How does a nanobody hold on to a surface that is largely polar and already comfortable in water? The site in question, on a Cro/C1-type HTH DNA-binding domain-containing protein, is built from helices and short loops, with charged and amide side chains scattered among a few greasy ones. Every polar group that a binder covers gives up its water and needs a new partner in return.

Here is the target: MGDLNRKICDYVATEWIGETQAKTEFALNHNIDEKTARRIYNDKNYTITLYTLNKICEARNIKLSEFFKLLDL

And here is the starting nanobody: QVQLVESGGGLVQAGGSLRLSCAASGFTISNSGAYWYRQAPGKEREWVAAINPIGSTTRYADSVKGRFTISRDNAKNTVYLQMNSLKPEDTAVYYCNVNPLPIRGPAINYWGQGTQVTVSA

In silico complex, binder last:
Amino acid sequence: MGDLNRKICDYVATEWIGETQAKTEFALNHNIDEKTARRIYNDKNYTITLYTLNKICEARNIKLSEFFKLLDL
Amino acid sequence: QVQLVESGGGLVQAGGSLRLSCAASGFTISNSGAYWYRQAPGKEREWVAAINPIGSTTRYADSVKGRFTISRDNAKNTVYLQMNSLKPEDTAVYYCNVNPLPIRGPAINYWGQGTQVTVSA
């Protein structure tokens, strides 16, 4: 269970935020608050909610099921 | 290909108004955050305003709050900046920045060439 949360948060942090995107820009672009974007990127103890993940996926124009396929799940 | 074209800049007296447009072609802006920046001569580029993809959230730099309004018309693939009560310190080149979100990889960063706004005393 914690492994799943880390896979999700690590994917978002590495593949979608990357090294160069400002967390304020990521948050605005994905309709989430800035604190949440910072926690996804920096806080290894952060647990993402399905609500937050769904907002991020909607901004990327994919369904949650399609997101989990990106993770090979 | 992909283009952002700003328009609406010009020379205006202090207290006047201008409306900037940023028209996108080669991609659809409906899932992109949009931003206005400005750069005065000899200064670093500074953020002015931001709007989220659906237009429900806007943010402004303190120096422009209450005077500038960012908006978007996704059907026209265009972002706007309404600038009211202009001051000489608003003189700058204004740049549109749009960040489309691919399914894979970080947001893409597209910039226009900029439009000059000059506010005379």
């Amino acid at each position: 269970m914690g492994d799943l949360n880390r896979k999700i948060c690590d994917y978002v942090a590495t593949e979608w935020i990357g090294e160069t995107q400002a967390k304020t820009e990521f948050a605005l672009n994905h309709n989430i608050d800035e604190k949440t974007a910072r926690r996804i990127y920096n806080d290894k103890n952060y647990t993402i909610t399905l609500y937050t993940l769904n907002k991020i996926c909607e901004a990327r124009n994919i369904k949650l099921s399609e997101f989990f396929k990106l993770l090979d799940l | 290909q992909v283009q952002l074209v700003e328009s609406g800049g010009g020379l205006v007296q202090a207290g006047g108004s201008l409306r900037l447009s940023c028209a996108a072609s080669g991609f659809t802006i409906s899932n992109s955050g949009a931003y206005w920046y400005r750069q005065a001569p000899g200064k670093e580029r500074e953020w002015v305003a931001a709007i989220n993809p659906i237009g429900s959230t806007t943010r402004y730099a303190d120096s422009v709050k209450g005077r500038f309004t960012i908006s978007r018309d996704n059907a026209k693939n265009t972002v706007y900046l309404q600038m009211n009560s202009l001051k000489p310190e608003d003189t700058a080149v204004y740049y549109c920045n749009v960040n489309p979100l691919p399914i894979r990889g970080p947001a893409i960063n597209y910039w226009g060439q900029g439009t000059q706004v000059t506010v005379s005393a």

Residues are numbered sequentially along each chain, with no antibody numbering scheme. All structures here are computed, and every change in binding reflects how a structure prediction model rates the interface, with nothing measured. Substitutions are always in the nanobody, and each mutant is built on and compared with the incumbent, the leading design at that moment.

## Mutant 1: I54T, P102Y

We begin with I54T in CDR2 and P102Y in CDR3, and the mutant is a far poorer predicted binder. I54 has no steady partner, whereas the backbone of P102 hydrogen-bonds to the target's R60. Tyrosine removes proline's restraint on that backbone and adds bulk, which may disturb the bond. The model cannot place the mutant with confidence, so we have no new contacts to read.

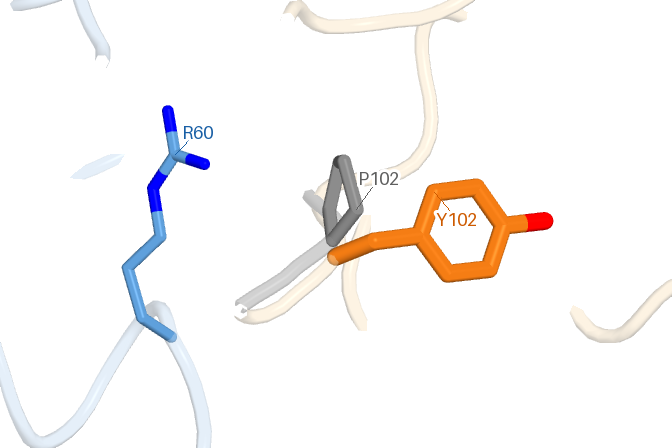
P102Y beside the target's R60, with the old side chain gray, the new one orange and target residues blue. Only one of the repeated predictions is pictured each time, with dashes for its possible hydrogen bonds; only those that persist from model to model count as bonds in the text.

## Mutant 2: T57R, A107P, I108K

With T57R in CDR2 and A107P and I108K in CDR3, predicted binding is greatly reduced. In the incumbent, T57 only grazes the target's L28, A107 brushes the target's W16, Q21, N29 and R60, and I108 has no lasting contact. No reliable complex emerges. Added positive charge or a kinked loop could be responsible, but such light contacts do not settle it.

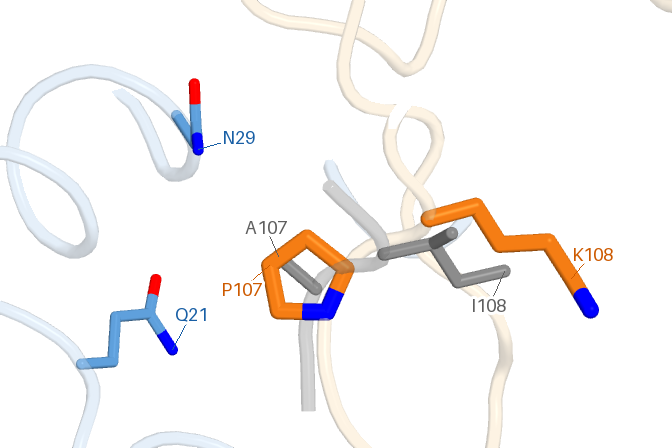
A107P and I108K, with the target's Q21 and N29.

## Mutant 3: N31H, A34L, Y35H

Next come N31H, A34L and Y35H, all in CDR1. This mutant is predicted to bind far better and becomes the incumbent. The nanobody's N31 only skims the target's A59, but histidine there lies against the target's N61 and hydrogen-bonds to it, as a ring with polar nitrogens is well suited to do. H35 keeps the tyrosine's contact with target L28 and its hydrogen bond to target N29, while giving up target E25. Position 34 has no steady partner before or after.

The neighbors shift too. The nanobody's W47 and A50 settle against target L28, and T57 gains a hydrogen bond to the target's N31, while N52 loses its hold on both of those residues. The new bond from H31 is an attractive explanation, though the credit belongs to the whole set.

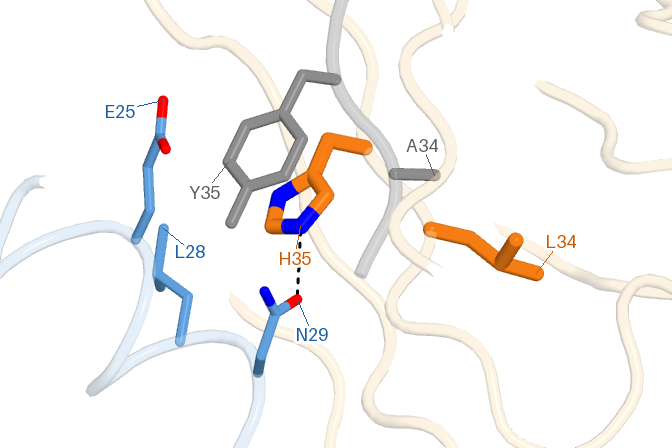
Y35H and A34L, with the target's E25, L28 and N29.

## Mutant 4: N99H, L101F, G105Y

Putting N99H, L101F and G105Y into CDR3 leaves the nanobody much less likely to bind, by the model. N99 hydrogen-bonds to target N29, L101 nestles among target N29, H30, A59 and R60, and the backbone of G105 bonds to target R60. Each receives a larger, aromatic side chain, and the placement becomes uncertain. Crowding of a closely fitted loop is a reasonable guess.

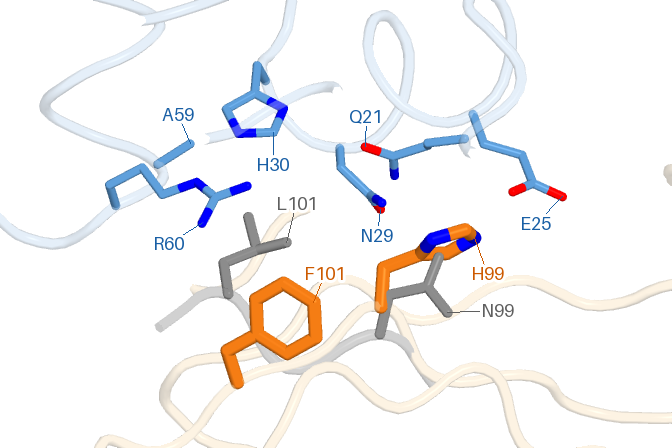
L101F and N99H, laid onto the earlier design's pose, with the target's Q21, E25, N29, H30, A59 and R60.

## Mutant 5: I54T, N99Q

Pairing I54T in CDR2 with N99Q in CDR3 gives a better predicted binder, and both substitutions are carried forward. N99 bonds only to target N29. Glutamine offers the same amide on a longer arm, and it hydrogen-bonds to the target's Q21 and E25 as well. Meanwhile I54, which has come to rest against target E58, loses that contact as threonine.

The amide's extra reach is therefore the likelier source of the gain. Seeing I54T tolerated here also casts suspicion on P102Y in mutant 1, although the background differs.

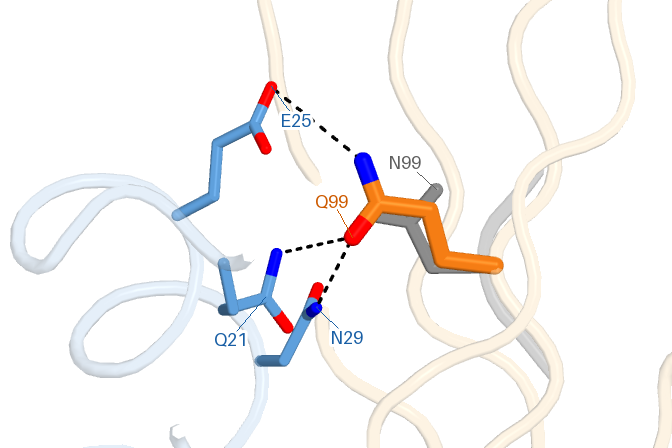
N99Q, with the target's Q21, E25 and N29.

## Mutant 6: T57I, P102T, R104P

The combination of T57I in CDR2 with P102T and R104P in CDR3 is predicted to bind much worse. Isoleucine lacks the hydroxyl that T57 can offer the target's N31. The other substitutions remove a proline whose backbone bonds to target R60 and install one at R104, which lightly touches target Y11, W16 and L70. The model finds no convincing pose, perhaps because moving a proline reshapes the loop.

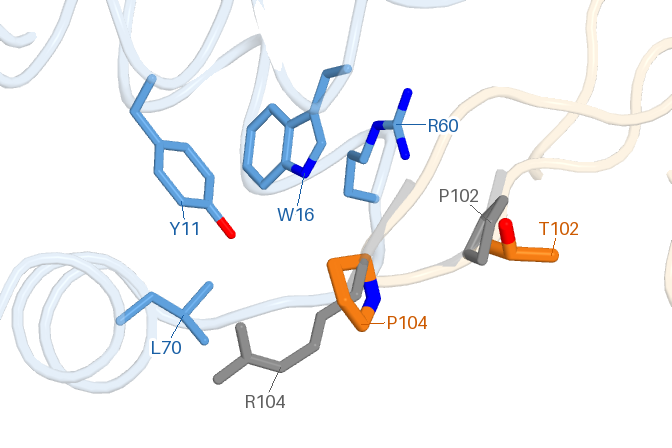
P102T and R104P, with the target's Y11, W16, R60 and L70.

## Mutant 7: P53V, G105Q

Now we try P53V in CDR2 and G105Q in CDR3, and predicted binding falls sharply. P53 rests on target N29 and A59, whereas valine keeps only A59. Q105 preserves the backbone bond to target R60, and the nanobody's P106 even gains contact with target E15, W16 and I17. These changes do not explain so large a drop, and they remind us that more contact need not mean a better prediction.

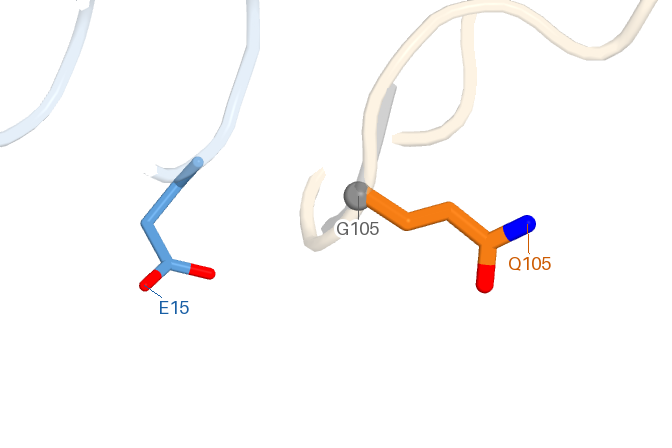
G105Q, with the target's E15.

## Mutant 8: P53R, T57G, L101R

With P53R and T57G in CDR2 and L101R in CDR3, we get a much poorer predicted binder. Glycine strips away the side chain of T57, the partner of target N31. Arginines replace P53 and L101, which both lie against target A59, and L101 also adjoins target R60. Burying positive charge beside another arginine is plausibly costly, but the model offers no dependable structure to check.

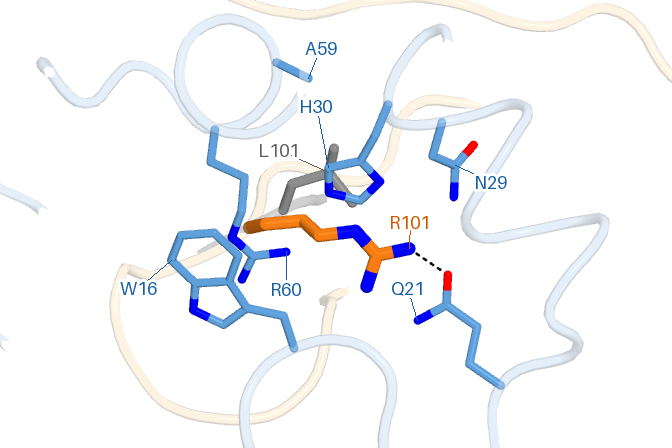
L101R, with the target's W16, Q21, N29, H30, A59 and R60.

## Mutant 9: S56T, T57D, A107P

For S56T and T57D in CDR2, together with A107P in CDR3, predicted binding is heavily reduced. S56 just reaches the target's N31, and T57 hydrogen-bonds to it. Aspartate could accept such a bond, but its charge is harder to take out of water. A107, at the fringe of target W16, Q21 and R60, again becomes proline. The pose is unresolved, and so is the cause.

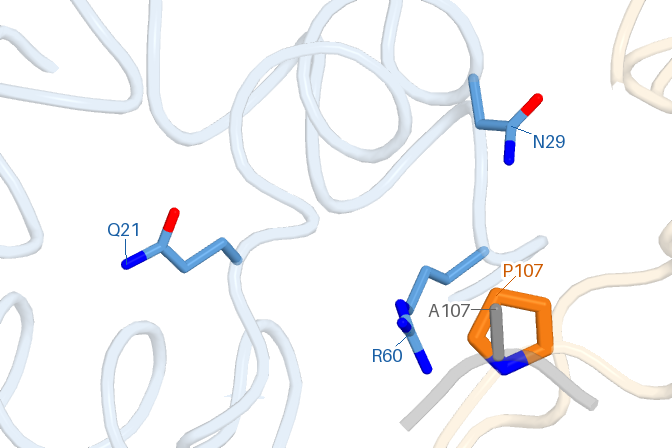
A107P, with the target's Q21, N29 and R60.

## Mutant 10: S56G, Q99N, A107P

The mutant carrying S56G in CDR2 and Q99N and A107P in CDR3 is far less likely to bind, by the model. S56 has only its slight contact with target N31 to lose, while shortening Q99 presumably withdraws its amide from target Q21 and E25. Yet earlier incumbents manage with asparagine, so that alone hardly explains why the model cannot dock this one. Every mutant with A107P fares this way, which makes the proline a suspect, though it is never tested alone.

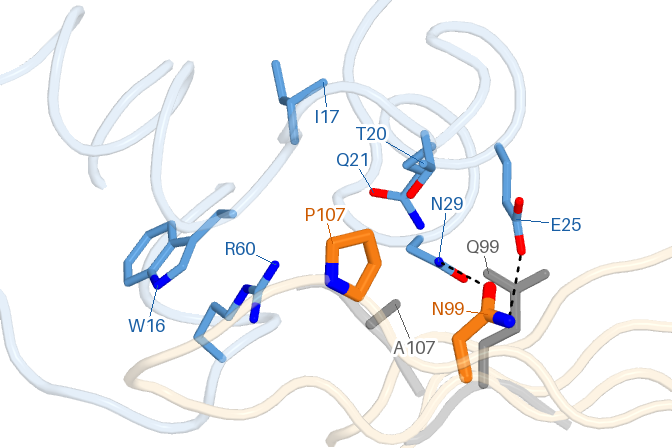
Q99N and A107P, with the target's W16, I17, T20, Q21, E25, N29 and R60.

## Mutant 11: H31Y, T57P, G105F

H31Y, T57P and G105F, one in each CDR, make a far poorer predicted binder. H31 bonds to target N61, T57 to target N31, and the G105 backbone to target R60. Tyrosine moves the polar group farther out, proline has no hydrogen-bond donor, and phenylalanine adds a ring where there is no side chain. Any of these might account for the lack of a trustworthy pose.

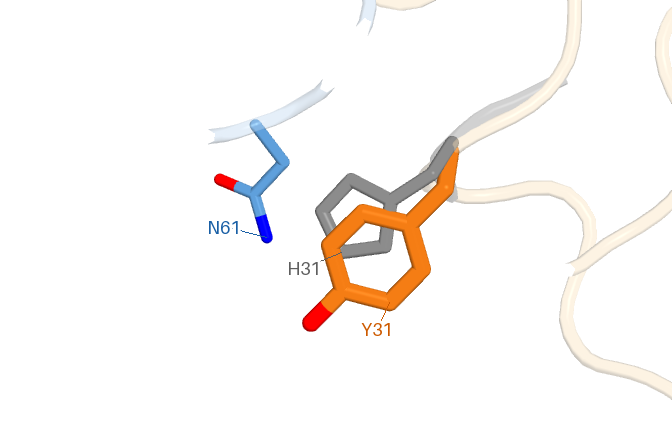
H31Y, laid onto the earlier design's pose, with the target's N61.

## Mutant 12: P102S, P106H

Here P102S and P106H both fall in CDR3, and the mutant is predicted to bind far worse. P102 supplies a backbone bond to target R60, and P106 skirts target E15, W16, I17 and R60. With both prolines gone, the model settles on no clear arrangement. One reading is that their rings hold the loop in a shape that presents its backbone to the target.

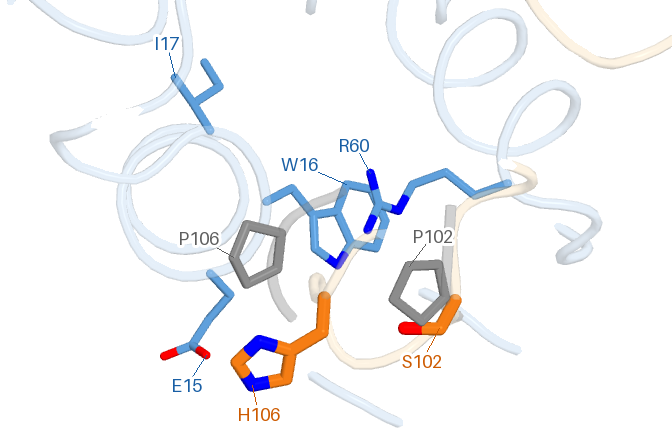
P102S and P106H, with the target's E15, W16, I17 and R60.

## Mutant 13: H35R, R104M

After H35R in CDR1 and R104M in CDR3, predicted binding is greatly reduced. H35 leans on target L28 and bonds to target N29, while R104 has only glancing contact with target Y11, W16 and L70. The mutant cannot be positioned reliably. A long, flexible cation may be a poor stand-in for a ring at 35, although the methionine could also contribute.

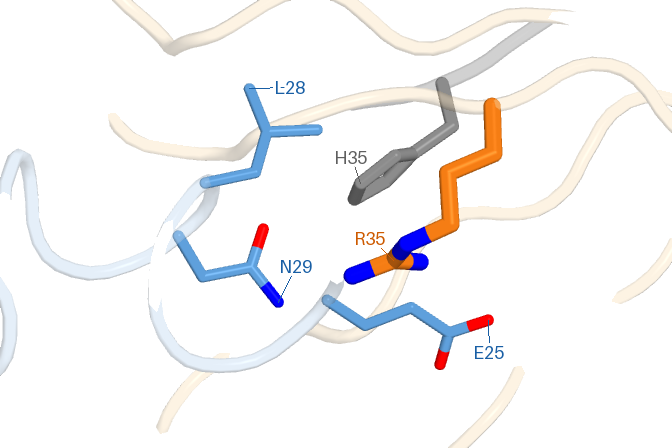
H35R, with the target's E25, L28 and N29.

## Mutant 14: I103E, R104W, G105A

Rewriting a stretch of CDR3 with I103E, R104W and G105A yields a much poorer predicted binder. I103 bonds through its backbone to target W16 and lays its side chain against target I62 and L70. Glutamate would bring a charge into that greasy patch, tryptophan adds bulk next door, and alanine restricts a glycine that bonds to target R60. These remain inferences, since the modelled complex is unreliable.

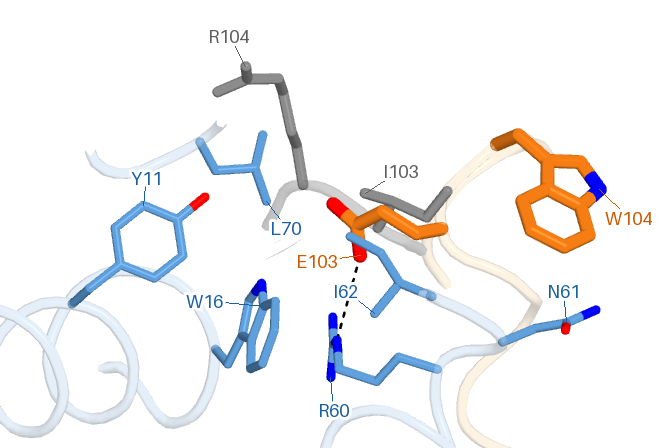
I103E and R104W, with the target's Y11, W16, R60, N61, I62 and L70.

## Mutant 15: N52Y, L101I, P102Q

With N52Y in CDR2 and L101I and P102Q in CDR3, the nanobody is predicted to bind much worse. N52 sits loosely by target L28, N29 and N31, where tyrosine may not fit. Isoleucine branches closer to the backbone than leucine, which could spoil the fit of position 101 against target N29, H30, A59 and R60. The proline at 102 is also lost again, and no credible pose remains.

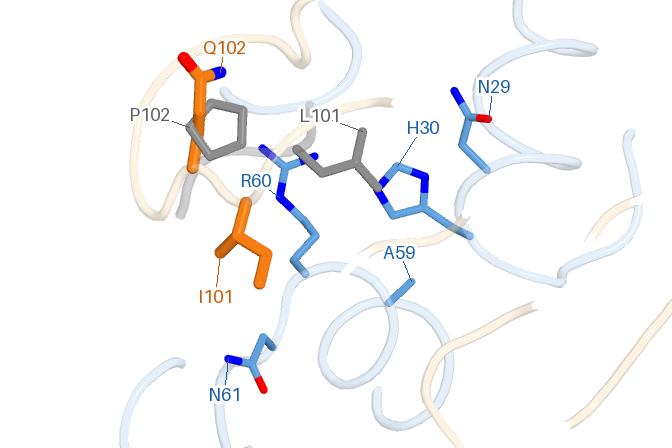
L101I and P102Q, with the target's N29, H30, A59, R60 and N61.

## Mutant 16: H35Y, P53W, T54N

We turn to H35Y in CDR1 with P53W and T54N in CDR2. Predicted binding is improved, and this mutant takes over as the incumbent. The restored tyrosine keeps the bond to target N29, lies along target E25, L28 and N29, and reaches the backbone of E25 with another hydrogen bond. W53 trades proline's contact with target N29 for target E58 and keeps A59, a stretch of helix that a broad ring can cover. Position 54 still has no steady partner.

Elsewhere, H31 gains a bond to the backbone of target E58, and N52 and T57 close on target L28 as W47 leaves it. Either new ring could drive the gain. The tyrosine's return also suggests that mutant 3 need not owe its advance to Y35H.

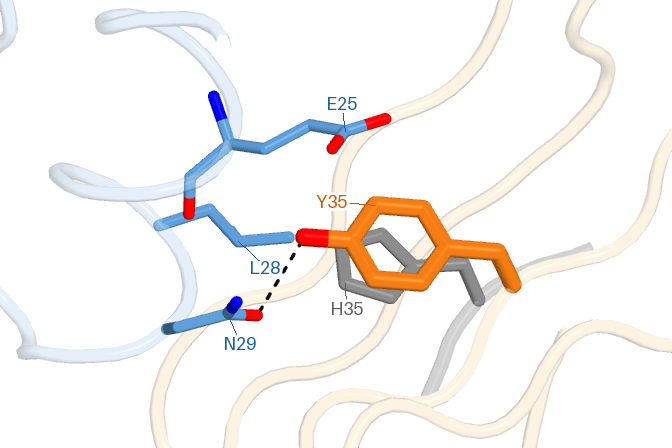
H35Y, with the target's E25, L28 and N29.

## Mutant 17: Y35L, N52T, P106R

Y35L, N52T and P106R, spread across the three CDRs, leave the design far less likely to bind, by the model. Leucine cannot make the side-chain hydrogen bonds that Y35 offers target E25 and N29. Threonine alters the shape that N52 presents to target L28, and arginine replaces a proline that grazes target R60 and its surroundings. The pose is too uncertain to apportion blame.

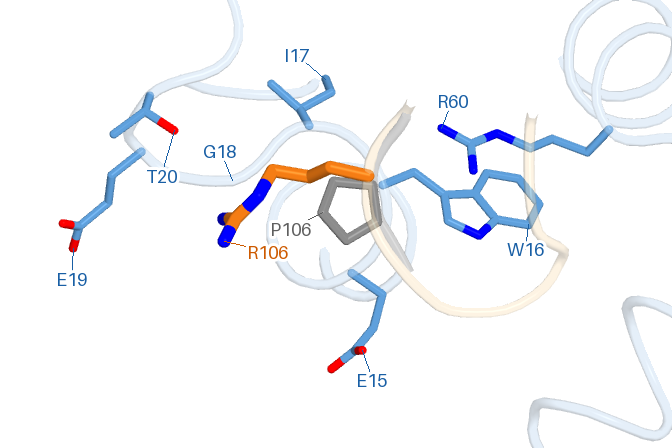
P106R, with the target's E15, W16, I17, G18, E19, T20 and R60.

## Mutant 18: Y35L, I103Y, P106F

When Y35L in CDR1 is joined by I103Y and P106F in CDR3, predicted binding drops steeply. Position 35 again loses its polar group. Aromatic rings replace I103, which fits against target I62, and P106, which lightly meets target E15, W16, I17, T20 and R60. The model gives no firm placement. The shared Y35L is a natural suspect, but both mutants also lose P106.

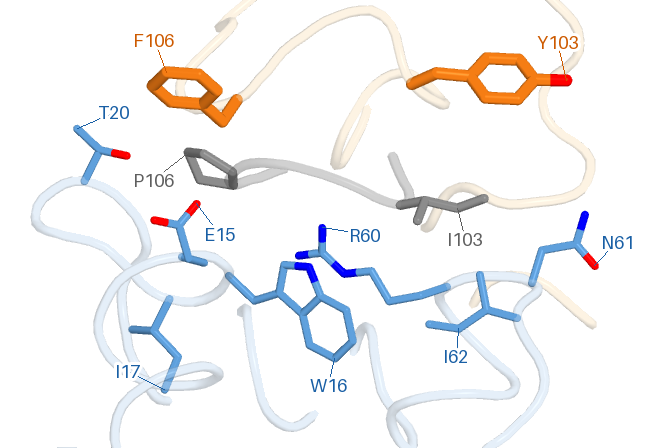
I103Y and P106F, laid onto the earlier design's pose, with the target's E15, W16, I17, T20, R60, N61 and I62.

## Mutant 19: G33S, T57V

G33S in CDR1 with T57V in CDR2 is a poorer predicted binder. Serine turns glycine's faint contact with target N29 into close contact and a hydrogen bond. However, Y35 no longer lies snugly on that residue, and L101 slips from target H30 and R60, so the serine may be displacing its neighbors. Valine has threonine's shape without the hydroxyl, and it loses the bond to target N31 and most of the contact with target L28. The new bond apparently does not repay these losses.

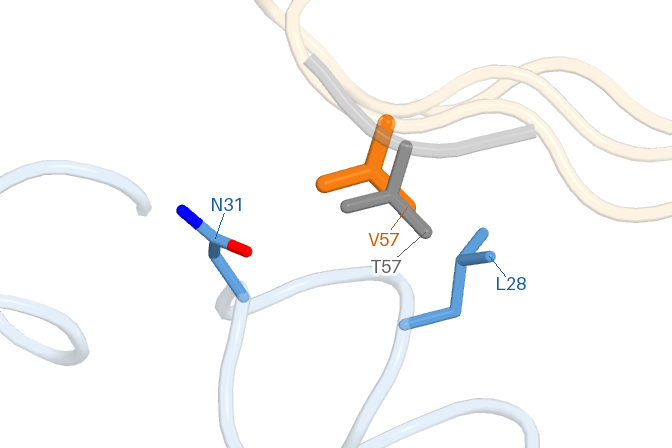
T57V, with the target's L28 and N31.

## What this target wants

The best design is mutant 16, a far better predicted binder than the start, with a confidently modelled interface. It carries N31H, A34L, P53W, I54N and N99Q, with tyrosine back at 35.

Its sequence is: QVQLVESGGGLVQAGGSLRLSCAASGFTISHSGLYWYRQAPGKEREWVAAINWNGSTTRYADSVKGRFTISRDNAKNTVYLQMNSLKPEDTAVYYCNVQPLPIRGPAINYWGQGTQVTVSA

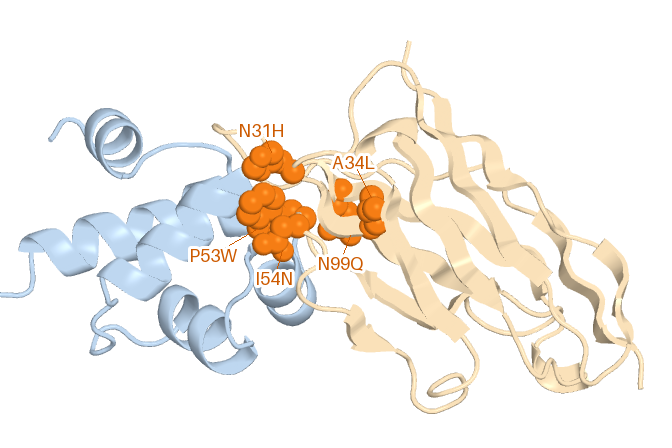
The whole final complex, with the target pale blue, the nanobody pale orange and the side chains that differ from the start as orange spheres.

Around the target's Q21, E25, L28 and N29, the predictions favor uncharged side chains that can hydrogen-bond. These are a polar ring at 35, tyrosine in the best design, and glutamine at 99, joined by the framework's Y37 bonding to target E25. Beside them, N52 rests on target L28, and the small hydroxyl-bearing T57 serves both L28 and the target's N31. On the other flank they favor rings, with H31 bonding to the backbone of target E58 and A59 and touching N61, and W53 covering E58 and A59.

In CDR3, the predictions favor aliphatic side chains and an undisturbed backbone. L101 fits among target N29, H30, A59 and R60, I103 meets target I62 and bonds through its backbone to W16, and the backbones of P102 and G105 hold target R60. Since the substitutions come in groups, the warnings apply to them in combination. The model disfavors removing the prolines at 102 and 106, adding one at 104 or 107, enlarging G105, putting charge or aromatic bulk at 101 or 103, replacing T57, and giving up the polar ring at 35.